The target is cytokinin riboside 5'-monophosphate phosphoribohydrolase from Candidatus Kaiserbacteria.

Target sequence: MTTDLFANDKDIDQSWRVFTILAEFVQGFDMLRRYGSAVTFMGSARTLPSDPYHQAATELACMLAGEGVTIVTGGGEGIMGAANFGAYRAGGKSIGFNIKLPMEQKLNPYVTESKTFHYFFSRKVMLAYASEVYVFFPGGYGTFDELLEVLTLVQTRKIERVPIVLYSAEYWNPLVDVFKNVLAARGFINKEDLDLFVVRDTVESSFEYIADAINSRHKKRSRTENEVPTQQPS

Starting nanobody (VHH), numbered sequentially along the chain: QVQLVESGGGLVQPGGSLRLSCAASGFTLRSLEMNWYRQVPGQGLEWVTSILGKIFINYADSVKGRFTVSRDNPKSTVSLQMNSLKPEDTGVYYCMASQRGFGPEKHWGQGTQVTVSS

Computed backbone of the complex, before any changes:
Amino acid sequence: MTTDLFANDKDIDQSWRVFTILAEFVQGFDMLRRYGSAVTFMGSARTLPSDPYHQAATELACMLAGEGVTIVTGGGEGIMGAANFGAYRAGGKSIGFNIKLPMEQKLNPYVTESKTFHYFFSRKVMLAYASEVYVFFPGGYGTFDELLEVLTLVQTRKIERVPIVLYSAEYWNPLVDVFKNVLAARGFINKEDLDLFVVRDTVESSFEYIADAINSRHKKRSRTENEVPTQQPS
Amino acid sequence: QVQLVESGGGLVQPGGSLRLSCAASGFTLRSLEMNWYRQVPGQGLEWVTSILGKIFINYADSVKGRFTVSRDNPKSTVSLQMNSLKPEDTGVYYCMASQRGFGPEKHWGQGTQVTVSS
């Protein structure tokens, strides 16, 4: 039996991989410290600019960025590009957490600051911790992967909830029905776990929900400061 | 080099008004949460208000309805309009800019004195 689970290539050093992974986390979190509030947009990389979902993601991101909210995506095309475009158009901060693939991966042109990750799991962690609100537009397996990861993280951390918005009842209700009629009905999740997300069909209602959530979190955080300021030389 | 400078403090009679200003240099306010805190004599630091953008505004219960915070991003300023002032509002008012993320960074001004007294 070969027991070298990590011996696959000329440059493999298992200790070195752990070090690189930690560096990616440090760099990712350091980048996020420069911004105030952030919202992550996820969705299909294939959505064309003429698609109403593309237009909705652009408009929602533009409205949020116009209010000083940083927009975070995976840095690709489609919904990700739409959200970054909305932020860019509003003159706001537009972040892309990109992944290095064997084929060249291009950042969309509307990202103002980026980090390219070598490891999928480092990127997934950074996307899942990047923001105080998560918005999911229709998408494929990658979008579902990210949704289920965030849902699991929120479920296991009931005290530190982050709002999750599923844009489009038409698209998401089939999945929500699986959550309700299969997972909850069979006891694999609690009925209360169906409250971890909201479904919205308009940019306006999505914006109102997100804005209320951000405002509530900011009020709670501002109340916890008790450090006495130090005098600065004049 | 990042600096915040408060101004507009002074002595005012109860029921009066003052407008404080916080001018920022060395950075852009657009994506930062701006805060006002006050140091009340004999007490600790008290949060007064927070603003991000134009719509994410919160006030402490003790000042709600009397104080209004606003920001002018092109001028890199944040203002605090204080109406119906009470002796309890006396203190040193500080402007603070904060960021989010792992290990949040805070930038404080030097403060401006507000005294509400007959």
């Amino acid at each position: 039996m070969t027991t070298d689970l990590f011996a696959n290539d000329k440059d493999i050093d298992q200790s070195w991989r752990v070090f690189t992974i930690l560096a990616e986390f440090v760099q990712g979190f350091d980048m996020l410290r420069r911004y105030g509030s952030a919202v992550t947009f996820m969705g299909s990389a294939r959505t064309l600019p003429s698609d109403p979902y593309h237009q909705a993601a652009t408009e929602l991101a533009c409205m949020l960025a116009g209010e000083g909210v940083t927009i975070v995506t995976g840095g690709g095309e489609g919904i990700m590009g739409a959200a970054n475009f909305g932020a860019y158009r509003a003159g706001g901060k537009s972040i892309g957490f990109n992944i290095k693939l064997p084929m060249e991966q291009k950042l969309n042109p509307y990202v103002t600051e980026s980090k390219t990750f070598h490891y999928f799991f480092s990127r997934k962690v950074m996307l899942a911790y990047a923001s105080e609100v998560y918005v999911f537009f229709p998408g494929g397996y990658g979008t579902f992967d990210e949704l289920l990861e965030v849902l699991t993280l929120v479920q296991t951390r009931k005290i530190e909830r982050v709002p999750i918005v599923l844009y489009s009842a038409e698209y998401w209700n089939p999945l929500v029905d699986v959550f309700k009629n299969v997972l909850a009905a069979r006891g694999f999740i609690n009925k209360e776990d169906l409250d971890l997300f909201v479904v919205r069909d308009t940019v306006e209602s999505s914006f109102e929900y997100i804005a209320d959530a951000i405002n509530s979190r900011h009020k709670k955080r501002s109340r916890t400061e008790n450090e006495v300021p130090t005098q600065q030389p004049s | 080099q990042v600096q915040l400078v408060e101004s507009g403090g002074g002595l005012v009679q109860p029921g009066g008004s003052l407008r404080l200003s916080c001018a920022a240099s060395g950075f852009t306010l657009r994506s930062l949460e701006m805060n006002w805190y006050r140091q009340v004599p004999g007490q600790g630091l008290e949060w007064v208000t927070s603003i991000l953008g134009k719509i994410f505004i919160n006030y402490a219960d003790s000042v709600k309805g009397r104080f209004t915070v606003s920001r002018d991003n092109p001028k890199s300023t944040v203002s605090l309009q204080m109406n119906s002032l009470k002796p309890e509002d006396t203190g040193v008012y500080y402007c603070m800019a904060s960021q989010r993320g792992f290990g949040p960074e805070k930038h404080w001004g030097q403060g401006t004195q507000v005294t509400v007294s007959s």

All structures and binding outcomes here are computed predictions, not measurements.

## Mutant 1: L52N, G103E

For the L52N/G103E mutant, predicted affinity falls relative to the starting design. Binder Leu52 in CDR2 originally rests against target Gly68 and His218, while Gly103 in CDR3 only grazes target Arg33. The mutant has no reliable pose. Losing a hydrophobic contact may be the cost, but the two mutations cannot be separated. The starting sequence remains the working design.

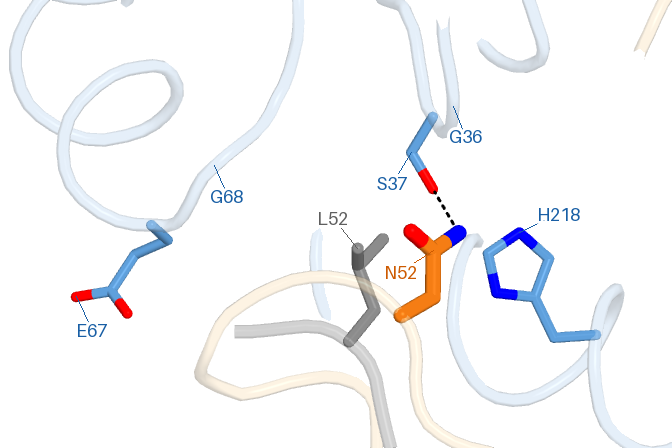
L52N is shown with the old side chain in gray, the new one in orange, and target residues including Gly68 and His218 in blue. In every panel, a dashed line is a polar contact in that particular model; the text goes by what most predictions agree on, which may be fewer bonds.

## Mutant 2: G53R, F56L

Relative to the working design, G53R with F56L makes the nanobody a poorer predicted binder. In CDR2, Gly53 forms a backbone-to-backbone hydrogen bond with target Glu67, and Phe56 lies against target Glu67, Val69, Ala211, Ile214 and Asn215. Arginine adds bulk and charge, and leucine removes a broad ring. Either could unsettle the loop, but the new contacts are uncertain. Neither is kept.

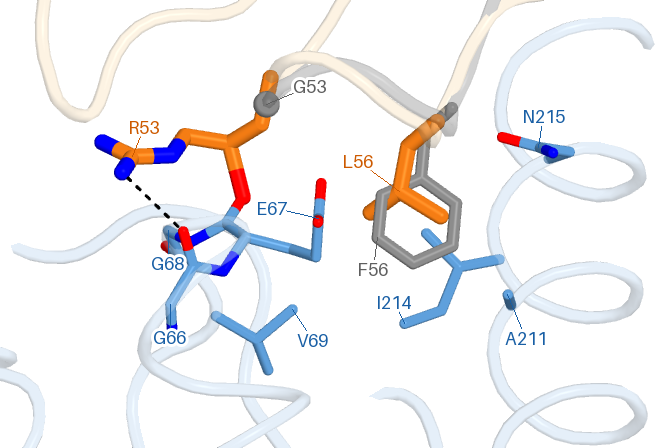
G53R and F56L are shown with target Glu67, Val69, Ala211 and Ile214.

## Mutant 3: G53K

G53K alone weakens predicted binding and is dropped. The complex is too uncertain to tell whether the backbone bond to target Glu67 survives. Glycine fits tight spaces and allows backbone angles that other residues resist, and this part of CDR2 may need one or both properties.

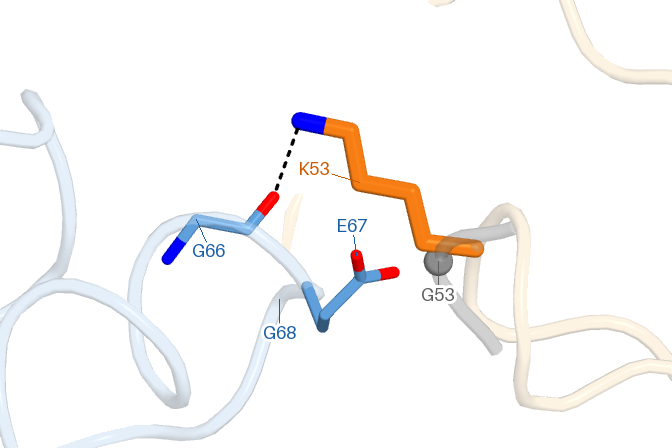
G53K is shown beside target Gly66, Glu67 and Gly68.

## Mutant 4: I55V, I57E

With I55V and I57E, modelled affinity drops below that of the working design. Binder Ile55 touches target Glu67 and Phe207 and bonds to Glu67 through its backbone, while the Ile57 backbone bonds to target Asn215. Valine offers less packing surface and glutamate brings a charge into CDR2. With no dependable pose, the cause stays open, and both are set aside.

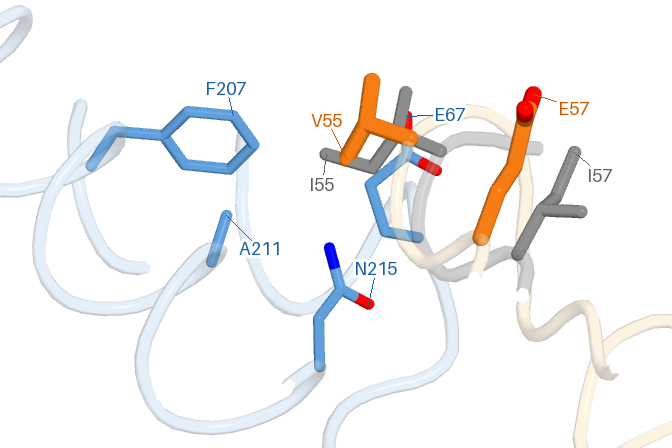
I55V and I57E are shown with target Glu67, Phe207, Ala211 and Asn215.

## Mutant 5: S31Q, F56N

S31Q with F56N is predicted to give a poorer binder than the working design. Ser31 in CDR1 originally sits against target Lys93. The mutant cannot be placed with confidence, but a small polar asparagine seems a poor substitute for the Phe56 ring against target Val69, Ala211 and Ile214. The longer glutamine may also contribute, and the pair is discarded.

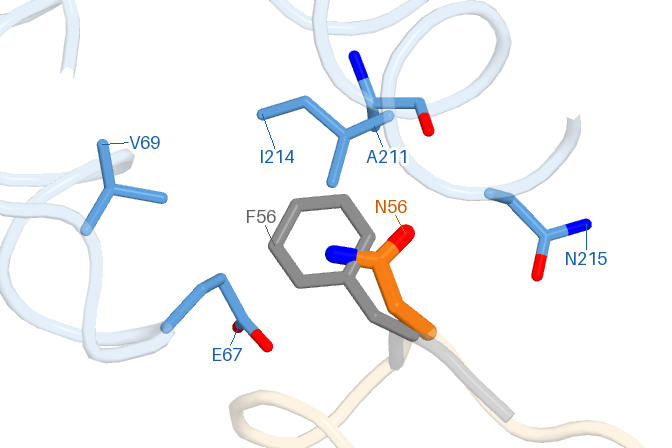
F56N is shown among target Glu67, Val69, Ala211, Ile214 and Asn215.

## Mutant 6: L52N, F56E

L52N with F56E weakens computed binding. Both mutations replace hydrophobic CDR2 side chains, one facing target Gly68 and His218, the other the patch around target Val69. A glutamate at 56 would be costly to bury and could be repelled by target Glu67, though there is no trustworthy pose to confirm this. The working design is unchanged.

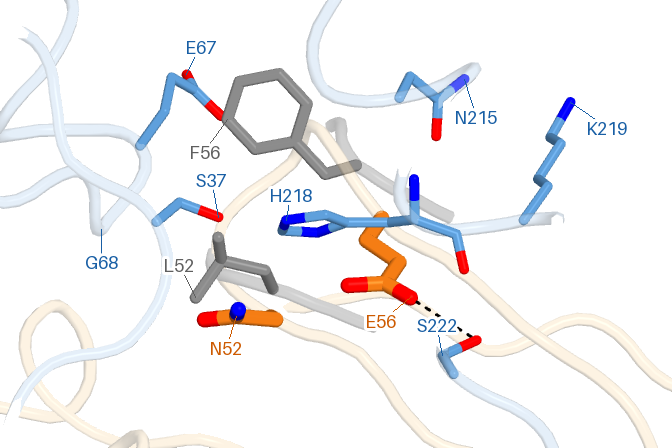
L52N and F56E are shown with target Glu67, Gly68, Asn215 and His218.

## Mutant 7: Q99W, R100E

For the Q99W/R100E mutant, expected affinity falls relative to the working design. In CDR3, Gln99 contacts target Arg34, while Arg100 bonds backbone to backbone with target Tyr35, touches Gly36 and lies near the like-charged Arg217. Charge reversal could ease that repulsion, but no net benefit appears alongside the bulky tryptophan. The new arrangement is unresolved, and neither mutation is kept.

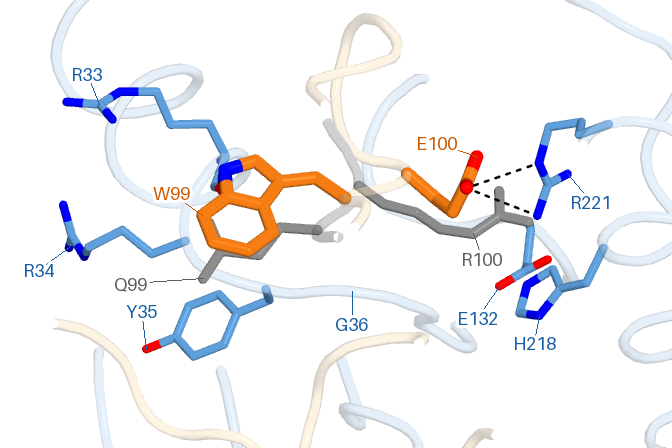
Q99W and R100E are shown with target Arg33, Arg34, Tyr35 and Gly36.

## Mutant 8: F56H, F102L

Compared with the working design, F56H with F102L yields a poorer predicted binder. Histidine keeps a ring at 56, but a smaller, more polar one that may suit target Val69 and Ile214 less well. Leucine replaces the CDR3 ring lying against target Phe29 and Arg33. No reliable pose emerges to apportion the loss, and the pair is dropped.

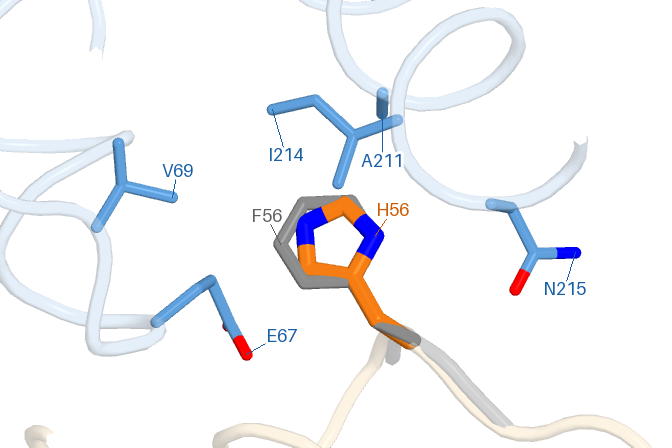
F56H, laid onto the earlier design's pose, is shown with target Glu67, Val69, Ala211 and Ile214.

## Mutant 9: I55H

I55H greatly improves predicted binding. Like isoleucine, His55 lies against target Glu67 and Phe207 and bonds to Glu67 through its backbone. It adds a side-chain hydrogen bond to Glu67 and a backbone bond to target Asn215. Histidine probably suits this spot because its ring can both pack beside an aromatic residue and bond to an acidic one.

The rest of CDR2 adjusts. Binder Phe56 gains contact with target Phe207 and loses Asn215, Leu52 leaves target His218, and Gly53 loses its backbone bond to target Glu67. I55H joins the working design.

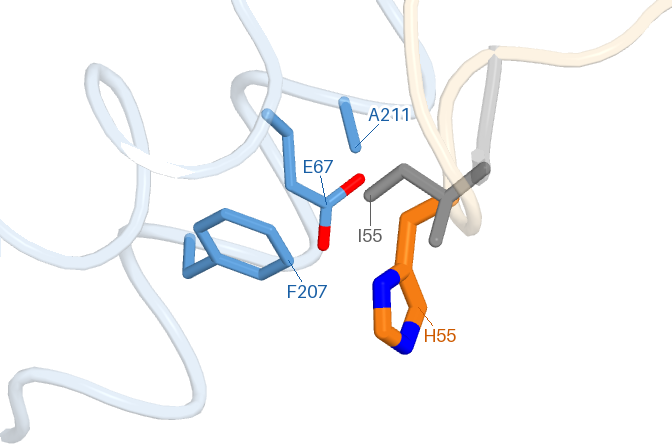
I55H is shown with target Glu67, Phe207 and Ala211.

## Mutant 10: S31D, L52V

For S31D with L52V, predicted affinity falls relative to the new working design. Binder Ser31 bonds to the backbone of target Gly68 and touches Lys93, whereas Asp31 only rests against Gly68. Val52 contacts target His218 in place of Gly68.

New contacts form with target Ser222 and Glu227, but the backbones of binder Lys54 and His55 release target Glu67, and Arg30 loses its bond to target Ala90. The looser hold around Glu67 may outweigh the gains. Neither mutation is kept.

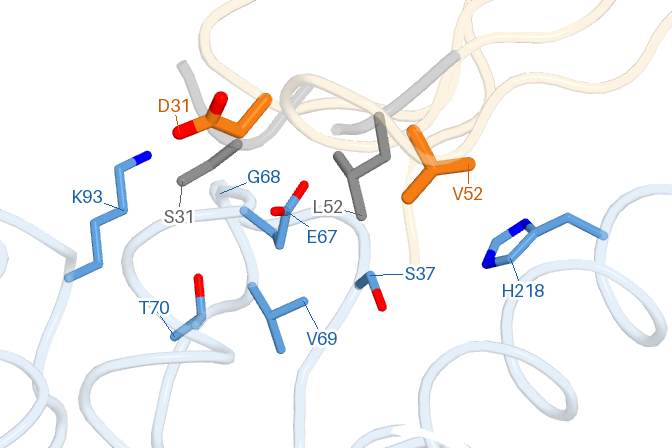
S31D and L52V are shown with target Glu67, Gly68, Lys93 and His218.

## Mutant 11: R30L, S31G

R30L with S31G gives a predicted binder roughly equivalent to the working design. Binder Arg30 bonds to the target backbone at Ala65, Ala90 and Gly91, as Ser31 does at Gly68, while their replacements merely brush the surface. These CDR1 bonds seem to add little net stability, perhaps because water can substitute for them. The working design retains Arg30 and Ser31.

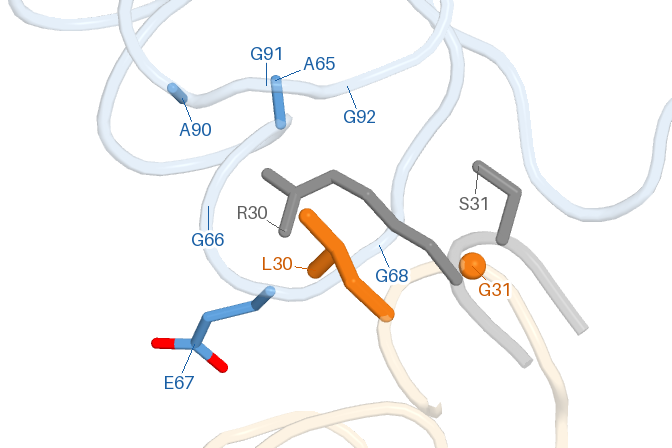
R30L and S31G are shown with target Ala65, Gly68, Ala90 and Gly91.

## Mutant 12: G53P

G53P sharply weakens modelled binding, leaves no credible pose and is dropped. Binder Gly53 now makes only glancing contact with target Glu67, so a lost direct interaction is an unlikely cause. Proline restricts the backbone and removes its amide hydrogen. Together with the lysine result, this suggests that the loop needs glycine's small size or conformational freedom.

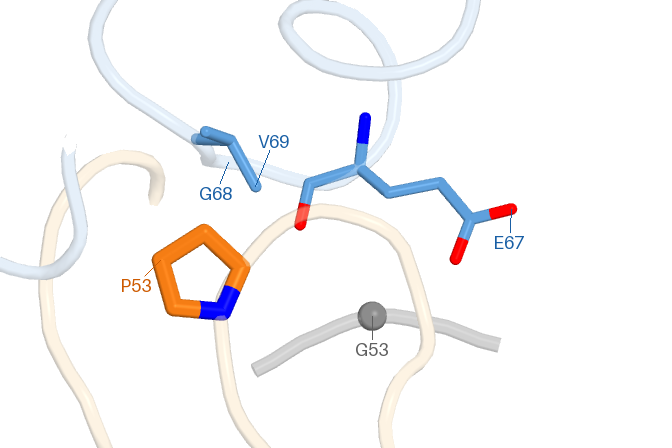
G53P, laid onto the earlier design's pose, is shown with target Glu67, Gly68 and Val69.

## Mutant 13: N58E, G101D

For N58E with G101D, computed affinity falls far below that of the working design. Binder Asn58 bonds to the backbone of target Asn215 and lies against Asn215 and Lys219, while Gly101 skims target Leu32 and Arg33. Glutamate cannot donate a hydrogen bond as asparagine does, and aspartate adds charge to CDR3 while reducing its flexibility. The pose is unresolved, so either could be responsible. Both are discarded.

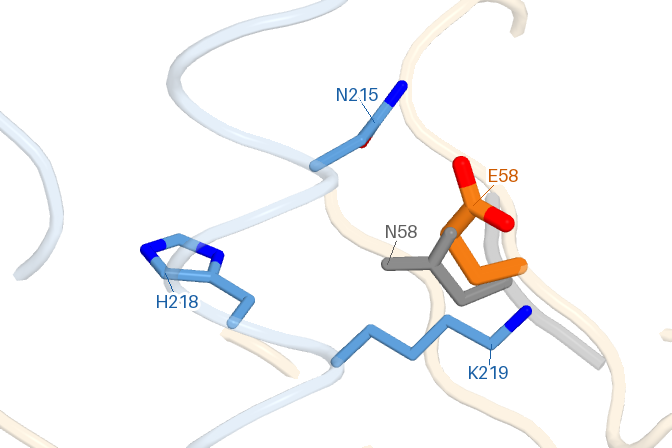
N58E is shown with target Asn215, His218 and Lys219.

## Mutant 14: L52R, F56L

L52R with F56L makes the nanobody a far poorer predicted binder than the working design. Arg52 trades leucine's packing against target Gly68 for a bond to that residue's backbone and a contact with target Ser37. Leu56 still touches target Glu67, Ala211 and Ile214 and adds a backbone bond to Glu67, but no longer reaches Val69 or Phe207. The new polar bonds apparently cannot replace the lost packing, and the pair is not kept.

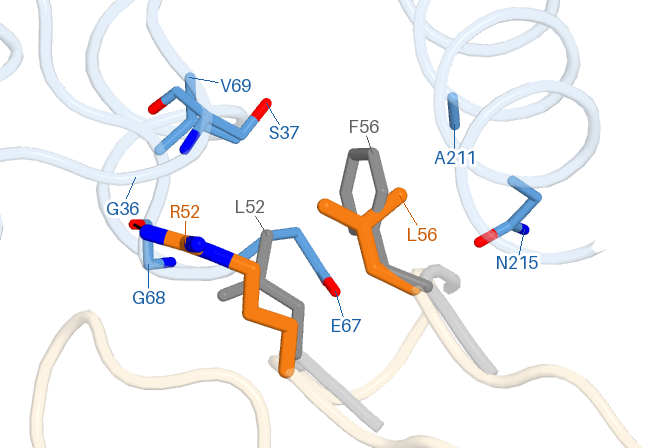
L52R and F56L are shown with target Ser37, Glu67, Gly68, Val69 and Ala211.

## Mutant 15: Q99K, G101H

Q99K with G101H improves predicted binding. Lys99, like the glutamine before it, makes only light contact near target Arg33 and Tyr35. Where Gly101 hardly meets the target, His101 lies against target His218 and hydrogen-bonds to its backbone and to Ser222. Framework Leu45 also gains contact with target Glu227. The contacts point toward histidine, though neither mutation is tested alone. Both join I55H in the working design.

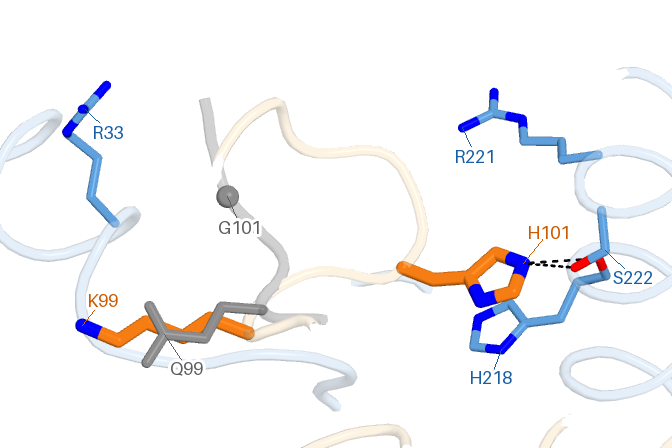
Q99K and G101H are shown with target Arg33, His218, Arg221 and Ser222, with the old binder laid onto the new pose.

## Mutant 16: F56I

For F56I, expected affinity falls steeply relative to the working design. Like leucine, Ile56 keeps target Glu67, Ala211 and Ile214 and adds a backbone bond to Glu67, but loses Val69 and Phe207. Binder Leu52 also leaves target Gly68, and His55 loses its bond to target Asn215.

Regained bonds from binder Tyr37 and Ser50 to target Ser222, and from Gly53 to target Glu67, do not compensate. This single mutation suggests that hydrophobicity is not enough without the reach of the phenyl ring. Phe56 stays.

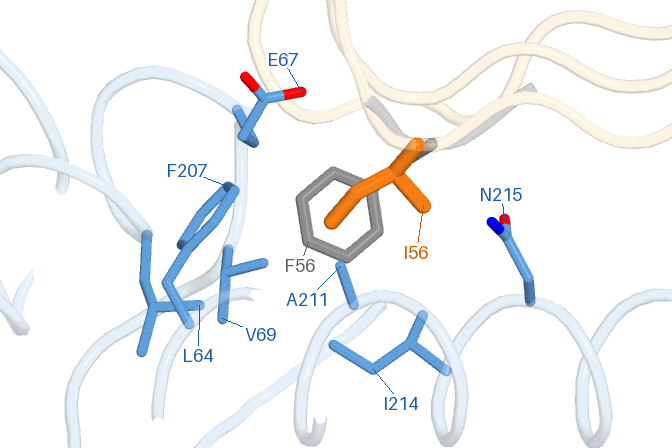
F56I is shown with target Glu67, Val69, Phe207, Ala211 and Ile214.

## Mutant 17: R100G, F102L

Relative to the working design, R100G with F102L makes a better predicted binder. Gly100 gives up arginine's bond to the backbone of target Leu32 and only skims the surface. Whereas Phe102 has been resting against target Arg221, Leu102 settles among target Phe29, Leu32 and Tyr129. Binder His101 gains backbone-to-backbone bonds with target Leu32 and Tyr35, and Glu33 regains a salt bridge with target Arg221.

Glycine may let CDR3 bend so that leucine reaches this hydrophobic patch. F102L also appears in the unfavorable Mutant 8, so its value may depend on the accompanying mutations. Both changes are carried forward.

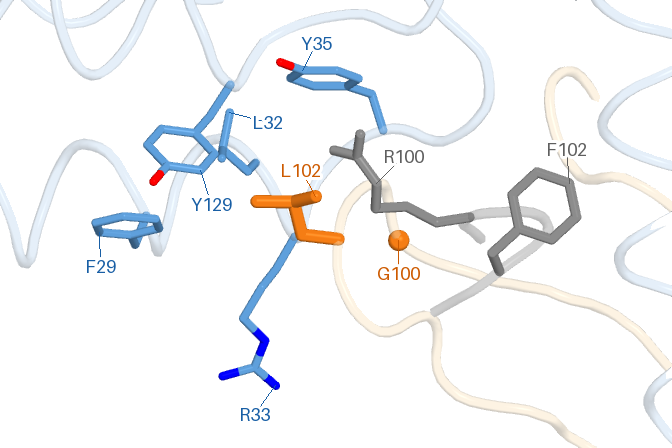
R100G and F102L are shown with target Phe29, Leu32, Tyr35 and Tyr129, with the old binder laid onto the new pose.

## The resulting design

Mutant 17 is the best design overall. It carries I55H, Q99K, R100G, G101H and F102L, has a confidently modelled interface, and is predicted to bind far better than the start.

Final sequence: QVQLVESGGGLVQPGGSLRLSCAASGFTLRSLEMNWYRQVPGQGLEWVTSILGKHFINYADSVKGRFTVSRDNPKSTVSLQMNSLKPEDTGVYYCMASKGHLGPEKHWGQGTQVTVSS

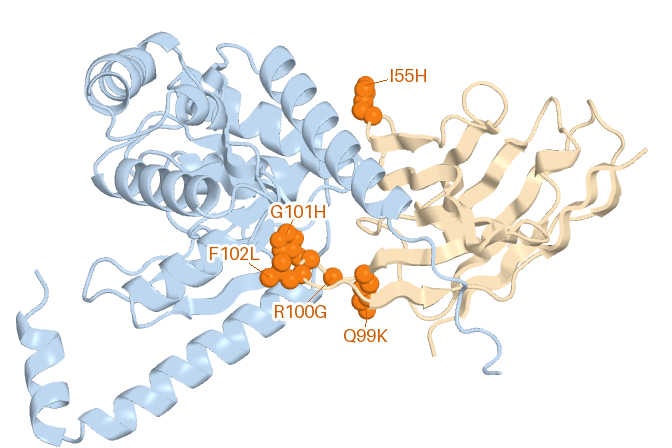
The whole complex is shown with the target in pale blue, the binder in pale orange and the side chains that differ from the start as orange spheres.

## What the predictions favor

The predictions favor a CDR2 that spans target Glu67 to Val69 and the helix carrying Phe207 to Asn215. Single mutations give the clearest evidence: glycine at binder position 53, histidine at 55 to pack and hydrogen-bond with target Glu67, and phenylalanine at 56 to cover target Val69, Phe207, Ala211 and Ile214. Hydrophobic Leu52 and hydrogen-bonding Asn58 also seem worth keeping, although they are changed only in pairs.

In CDR3, the favored combination is Lys99, flexible Gly100, His101 and hydrophobic Leu102. His101 ends up against target Tyr35, Ala130 and Ser131, bonding to the surrounding backbone, while Leu102 covers target Phe29, Leu32 and Tyr129. Framework Tyr37, Leu45, Trp47, Tyr94 and Trp108 line the target's C-terminal stretch, supported by salt bridges from binder Glu33, Asp61 and Lys106, but their importance is untested. Binder positions 30 and 31 tolerate at least leucine and glycine together.

The predictions disfavor replacing Gly53 or putting a smaller or more polar residue at 56. Every mutant that adds an acidic residue also fares worse, though always alongside another mutation. Above all, they argue against trading CDR2's packing for extra hydrogen bonds elsewhere.